Shaping a minibinder against a LytR/AlgR family response regulator

A tyrosine on one of the target's helices sits at the heart of this binding site, between a largely nonpolar patch and the tryptophan that ends the chain. The target is a LytR/AlgR family response regulator transcription factor from an uncultured Acetatifactor species, possibly a single domain of it. All structures and outcomes here are computed predictions, untested at the bench.

Target sequence: MRIAIVDDDTGFIKKVETVIEDYCRKAGEAATVRLFSDGGILLEGPGQERGYDAYILDVEMPRLDGLELARRIREREEDADIIFLSSFAKYALPAYKVRAYDYIMKERYRAEIPAVLDRIRAEKQRRNQEDYYTIQTASMMERLPIDEIRYLTKEKKYVIFYGKEGQMARERTTLEKVYEKLPHERFLYVNKGCIINMKHIIGLKNEIVTLDNKVEHVISRLMAPDVRKEVARCFGKMKW

Starting binder: SDYDVTEEERKEFEAAVDRILEVMKDAEPQEQYIMHKVLTAGKRMKKLRKDIVKVVKKYKDKEDIKKEMRKLAKKYFPDL

The predicted pose of the binder on its target:
């Protein structure tokens, strides 16, 4: 994780860095922490890097306060995860209005910094898993675009991944293990031997689902109500 | 999942948040801090999100809304 910390209290900023490094070590994650005593240095100095996984900002700082700094960060990174770490409760609602991810009192930093980073890490990990399915062995890695997968079947000792034009990959594993690594809001079992990608459904009639590659799959009688429910949910929802 | 919302649910929650922010703007700083925690958690927690919307739908008076939001805050964040 790449984290920027902006606070003019240099002693405190080092304490926060230590908490972050301890969290990342325990989570098995590499930590890159950049410390800034002044927000202007973050914006315009030699360290004007972008794309930090989190920005941890003090509110009351000389020259450029944390609320104004947050606004300027958003001008260049609309979806930045900004966390305020402050001695003052009175800025909490102004911080909400600038779409802060969280507002943390400095007295609670030891508990709350790990908790907020864990939430951010889990969200980013989920988004990455939603983009690609990874096949990994001791000697190779293959990444499949999830949107290209139409369905999966178990065939002997292999799970076969089918795309628009046929087999796109295979993995020596179980359907259950593959299903655990797929986004369940998009993939579901239609029977014991088959998992479908709901994005590619073009027809659902009786107990037969038709995919956009013209392949038909029989829905087991026991699963049919759940399949209808999940298909309706999938097409009727938006993410936050 | 708790992150999956319809557009209607999202707009409903955002409207409730706007009302609560207006109601709480003159609250004591510690209470504003707790409200930030409650409202951001509402984006992640479906049960809390629904409870927040219920308060704004059921109560019209500013002081009633404050009272009910304090109850929610104590329920979900009792150590603050």
């Amino acid at each position: 994780m790449r984290i920027a910390i902006v606070d003019d209290d240099t002693g405190f900023i080092k304490k926060v860095e230590t908490v972050i490094e301890d969290y990342c070590r325990k989570a098995g994650e590499a930590a890159t922490v950049r410390l800034f005593s002044d927000g202007g240095i973050l914006l315009e100095g030699p360290g004007q890097e972008r794309g930090y996984d989190a920005y941890i900002l003090d509110v009351e700082m000389p020259r450029l306060d944390g609320l104004e700094l947050a606004r300027r960060i958003r001008e260049r990174e609309e979806d930045a995860d900004i966390i305020f770490l402050s001695s003052f409760a009175k800025y909490a609602l102004p911080a909400y209005k600038v779409r802060a991810y969280d507002y943390i009192m400095k007295e609670r930093y030891r508990a709350e910094i790990p908790a907020v980073l864990d939430r951010i890490r889990a969200e980013k990990q989920r988004r990455n898993q939603e983009d690609y399915y990874t096949i990994q062995t001791a000697s190779m890695m293959e990444r499949l675009p999830i949107d290209e997968i139409r369905y999966l079947t178990k065939e002997k000792k292999y799970v076969i991944f089918y795309g628009k034009e046929g087999q796109m990959a295979r993995e020596r594993t179980t359907l259950e293990k593959v299903y655990e690594k797929l986004p369940h809001e998009r993939f579901l079992y239609v029977n014991k031997g088959c998992i479908i990608n709901m994005k590619h459904i073009i027809g659902l009639k009786n107990e037969i689902v038709t995919l956009d590659n013209k392949v038909e799959h029989v829905i087991s009688r026991l699963m049919a109500p759940d399949v209808r429910k999940e298909v309706a949910r999938c097409f009727g929802k938006m993410k936050w | 999942s708790d992150y999956d919302v319809t557009e209607e649910e999202r707009k409903e929650f955002e409207a409730a948040v706007d009302r609560i922010l207006e109601v709480m703007k003159d609250a004591e700083p510690q209470e504003q801090y707790i409200m930030h925690k409650v409202l951001t958690a509402g984006k992640r927690m479906k049960k809390l999100r629904k409870d927040i919307v219920k308060v704004v739908k059921k109560y019209k008076d500013k002081e009633d809304i404050k009272k009910e939001m304090r109850k929610l805050a104590k329920k979900y964040f009792p150590d603050l």

The binder has three helices and 80 residues, and every residue named here with a number above 80 belongs to the target. Helices 1 and 2 flank the central tyrosine, Y96, while the opening loop and helices 1 and 3 meet the terminal W240. Each design is built from the current lead, initially the starting binder, and compared with it.

The first design changes F to A at position 13, where the ring rests on W240. It ranks about the same and is not kept. A13 only grazes S139 and M140, and the binder shifts, forming a salt bridge from E7 to R170 that may help offset the loss.

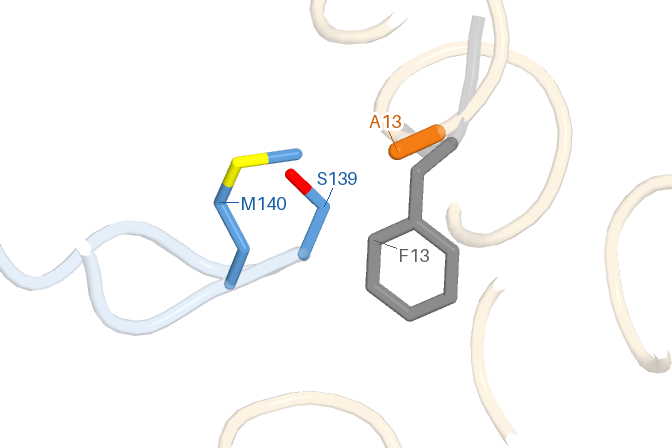
F to A at position 13 near S139 and M140, with the old side chain gray, the new one orange and target residues blue. Each close-up shows one of several predicted models, with close polar atoms joined by dashes; the text counts only contacts that most of the models share.

Next come E to Y at position 9, which has no steady target contact, and H to Q at position 36, which hydrogen bonds to the A92 backbone and lies among A95, Y96, D102 and Y103. The pair ranks worse. Y9 finds no partner, Q36 touches only A92 and Y96, and the binder shifts. Glutamine probably fills this pocket less well than a ring.

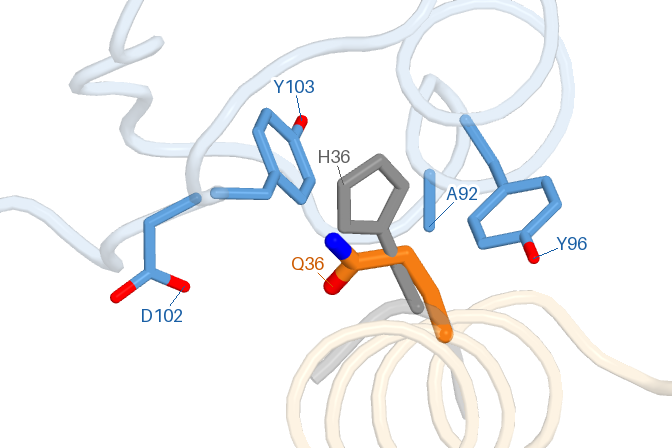
H to Q at position 36, with target A92, Y96, D102 and Y103.

Helix 1 then receives E to D at positions 7 and 14. E7 lies against M238, and E14 just brushes W240. This design ranks better and becomes the current lead. D7 meets R233, D14 hydrogen bonds to W240, and K43 gains a bond to the W240 backbone, although V5 loses its backbone bond to M238. A better hold on the target's tail may explain the gain, but neither substitution is tested alone.

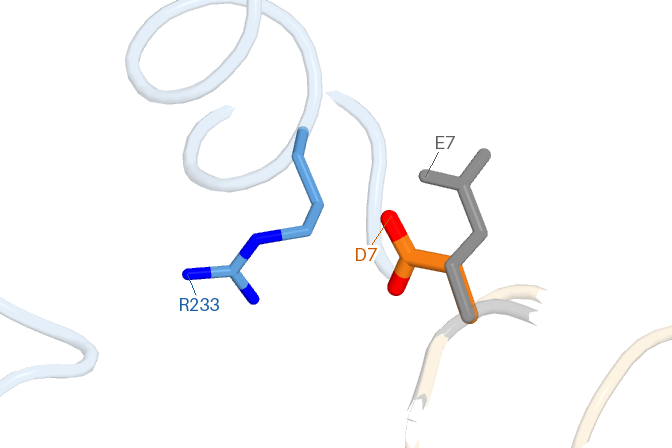
E to D at position 7, with target R233.

V to I at position 5 and R to S at position 49 alter loop and helix 3 residues that both touch W240. The result ranks worse. Neither new side chain keeps a steady contact, and R10 loses a hydrogen bond to the M238 backbone, suggesting a loosened tail.

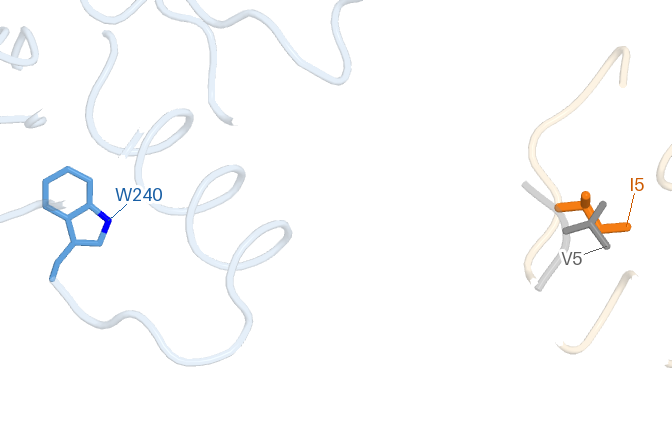
V to I at position 5, with target W240.

Another design combines R to K at position 49, against W240, with L to Q at position 80, the binder's end, against R108. It ranks far worse. K49 leaves the target, Q80 scarcely reaches R108, and the R10 bond to M238 goes again. Positive charge alone seems unable to preserve arginine's contact, though the lost leucine may also matter.

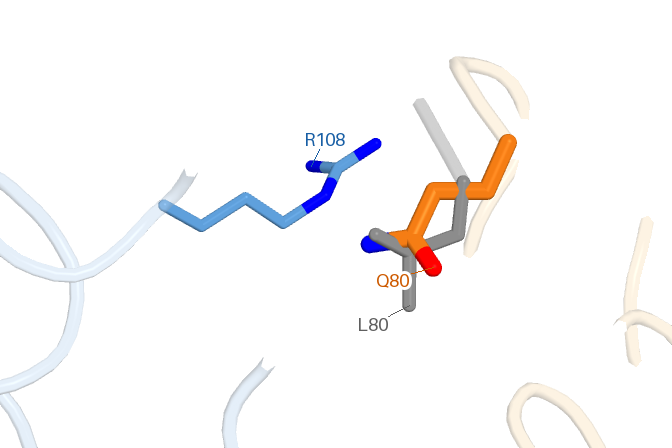
L to Q at position 80, with target R108.

Y to H at position 3, a loop residue touching E185, comes with L to T at position 39, which leans on Y96 from helix 2. Together they rank far worse. H3 has no steady partner and T39 hardly meets Y96. Threonine is plausibly too short to cover the ring, but the effects cannot be separated.

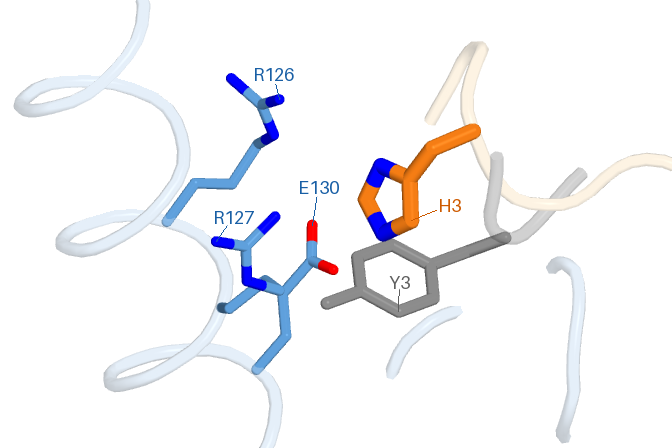
Y to H at position 3, with target R126, R127 and E130.

V to A at position 17 changes a helix 1 contact with Y96. The design ranks better and takes over as the current lead. A17 still touches Y96, while R10 moves away from the like-charged K237. A smaller side chain may let the helix settle more comfortably, though no new contact explains the gain.

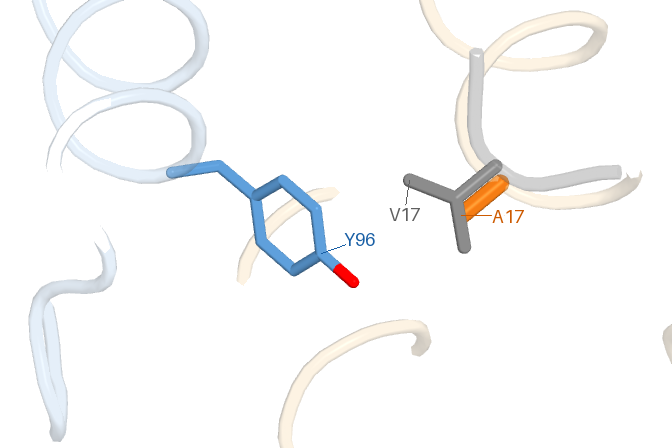
V to A at position 17, with target Y96.

The following design has Y to L at position 3, beside E185, and H to F at position 36, where histidine now hydrogen bonds to the backbones of A92 and Y96. It ranks better, and both substitutions carry forward. L3 makes no steady contact. F36 gives up the hydrogen bonds but keeps A92, A95, Y96 and Y103 and adds A100 and D102. Filling the pocket probably counts for more than polar bonding, although L3 could contribute.

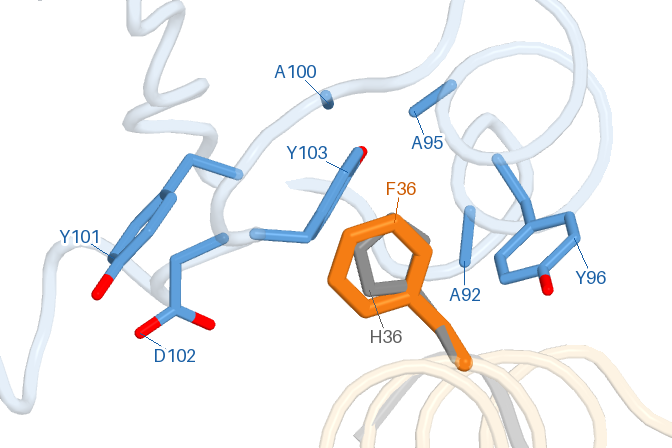
H to F at position 36, with target A92, A95, Y96 and A100 through Y103.

R to F at position 10 is paired with K to M at position 43. Both old residues touch W240; R10 bonds to the M238 backbone, while K43 bonds to the W240 backbone and lies on Y96. This ranks far worse. F10 loses the target, M43 keeps only Y96, and V5, F13 and D14 lose interactions with W240. Neither new side chain can donate a hydrogen bond, which likely frees the tail.

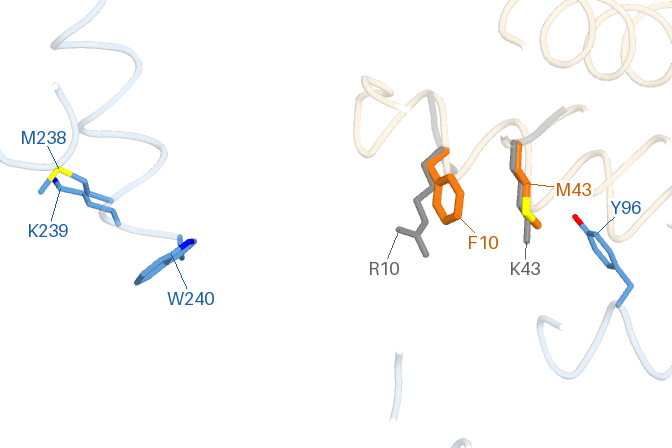
R to F at position 10 and K to M at position 43, with target Y96 and M238 through W240.

K to R at position 37 replaces a helix 2 lysine that forms salt bridges with D102 and E112 and bonds to the Y103 backbone. The design ranks worse. R37 keeps the salt bridges but loses the backbone bond and approaches the positive R108, so lysine's shape appears to matter along with its charge.

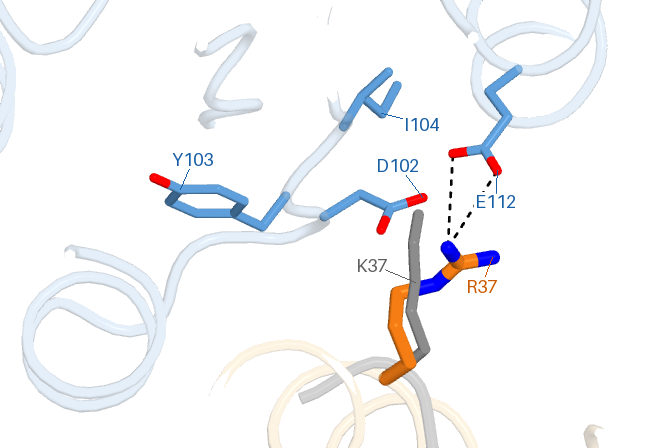
K to R at position 37, with target D102, Y103, I104 and E112.

R to F at position 10, the contact with M238 and W240, now accompanies L to E at position 21, which lies on L93, Y96 and K97. The combination ranks worse. The tail contacts fall away again, and E21 loses L93, probably a poor neighbor for a carboxylate.

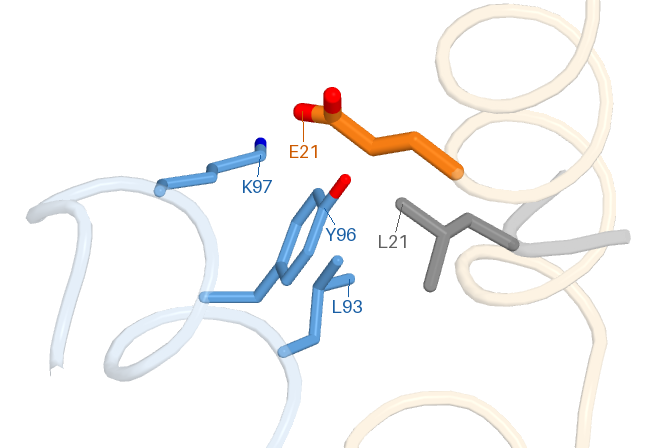
L to E at position 21, with target L93, Y96 and K97.

On its own, R to L at position 10 replaces the same tail-contacting arginine. It ranks worse. L10 has no steady contact, and V5, F13 and D14 again lose interactions with W240. This isolated change suggests that R10 positions the tail for its neighbors.

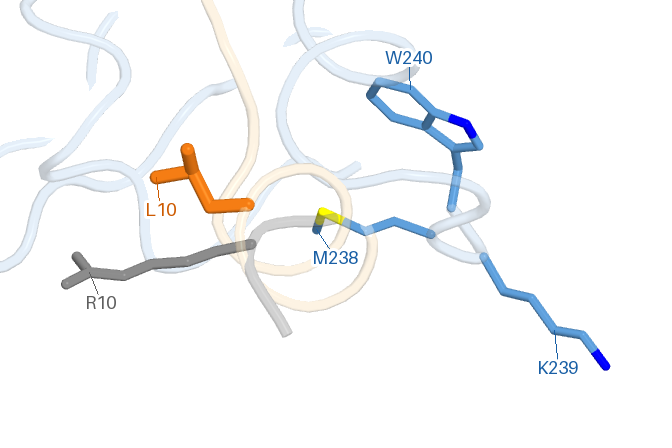
R to L at position 10, with target M238, K239 and W240.

In helix 2, Y to I at position 33, which covers A89, Y103 and M105, joins K to V at position 37, the partner of D102 and E112. The design ranks far worse. I33 keeps its neighbors and adds A92, whereas V37 loses the target and T40 leaves Y96. The missing salt bridges are the likelier cause.

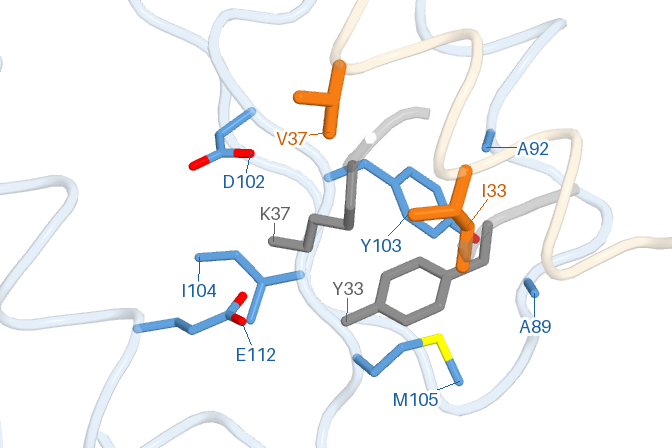
Y to I at position 33 and K to V at position 37, with target A89, A92, D102 through M105 and E112.

D to R at position 14, which hydrogen bonds to W240, is tried with P to D at position 29, which rests on A89 and K90. These rank worse. D29 keeps the same neighbors, but R14 touches W240 without the bond, and R10 and K43 lose their bonds to the tail backbone. Another positive charge may disturb that network.

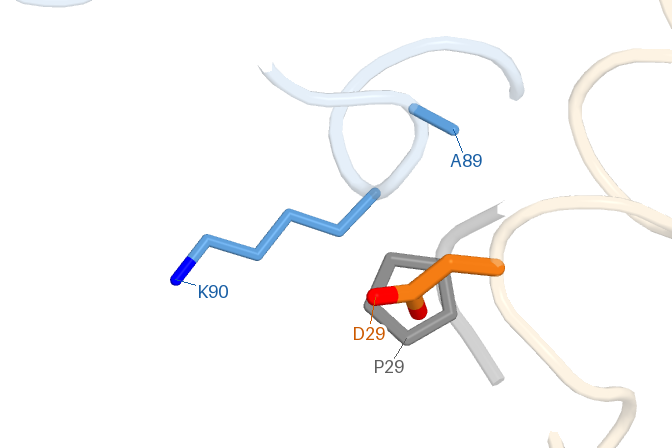
P to D at position 29, with target A89 and K90.

L to Y at position 39 and R to E at position 49 change contacts with Y96 and W240, respectively. The outcome is a far worse rank. Y39 stays on Y96, but the binder shifts, E49 has no steady contact, and V5 and R10 release W240. Added bulk, reversed charge or both could be responsible.

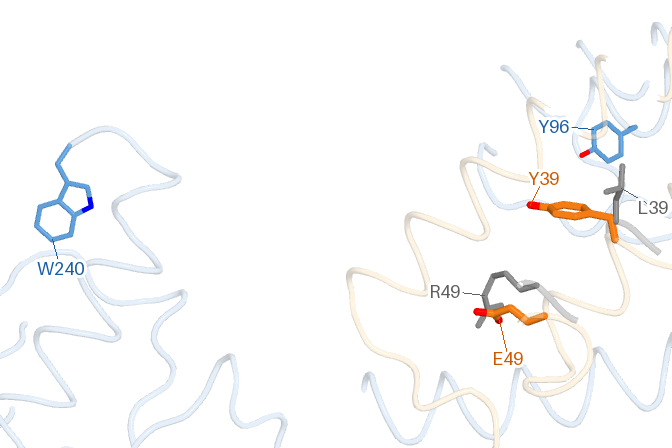
L to Y at position 39 and R to E at position 49, with target Y96 and W240.

A to E at position 17, against Y96, is combined with P to I at position 29, against A89 and K90. This design ranks worse. I29 keeps those contacts and E17 hydrogen bonds to Y96, yet L21 and Q32 both lose L93. The longer glutamate may displace nearby packing, though losing proline may also cost something.

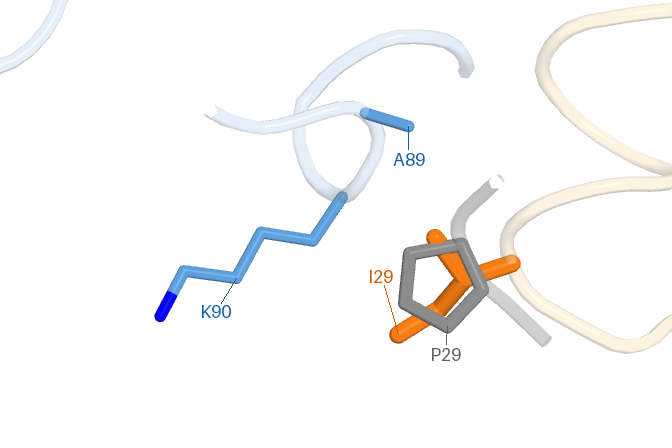
P to I at position 29, with target A89 and K90.

The best design overall carries L3, D7, D14, A17 and F36. It ranks far better than the start, and its interface is predicted with confidence.

Final binder: SDLDVTDEERKEFDAAADRILEVMKDAEPQEQYIMFKVLTAGKRMKKLRKDIVKVVKKYKDKEDIKKEMRKLAKKYFPDL

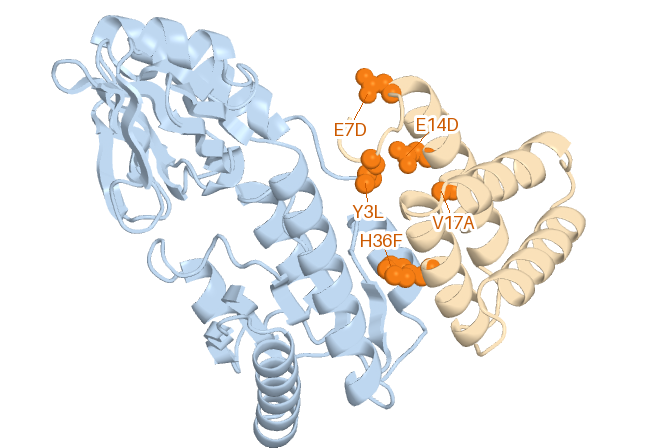
The final complex, with the target pale blue, the binder pale orange and side chains that differ from the start as orange spheres.

The predictions favor a fitted nonpolar surface around the target's Y96 and L93: a small residue at binder position 17, leucines at 21 and 39, and an aromatic ring in the pocket at 36. Beside it, they favor lysine at 37 to reach D102, E112 and the Y103 backbone. At the target's tail they favor hydrogen bonds from R10, D14 and K43, with V5 and R49 against W240. The evidence is most direct at positions 10, 17 and 37, while the other preferences rest on paired substitutions. The changes to avoid, by these predictions, are nonpolar replacements for the residues that bond to the tail, acids at 17 or 21, and swaps between lysine and arginine that assume charge is all that matters.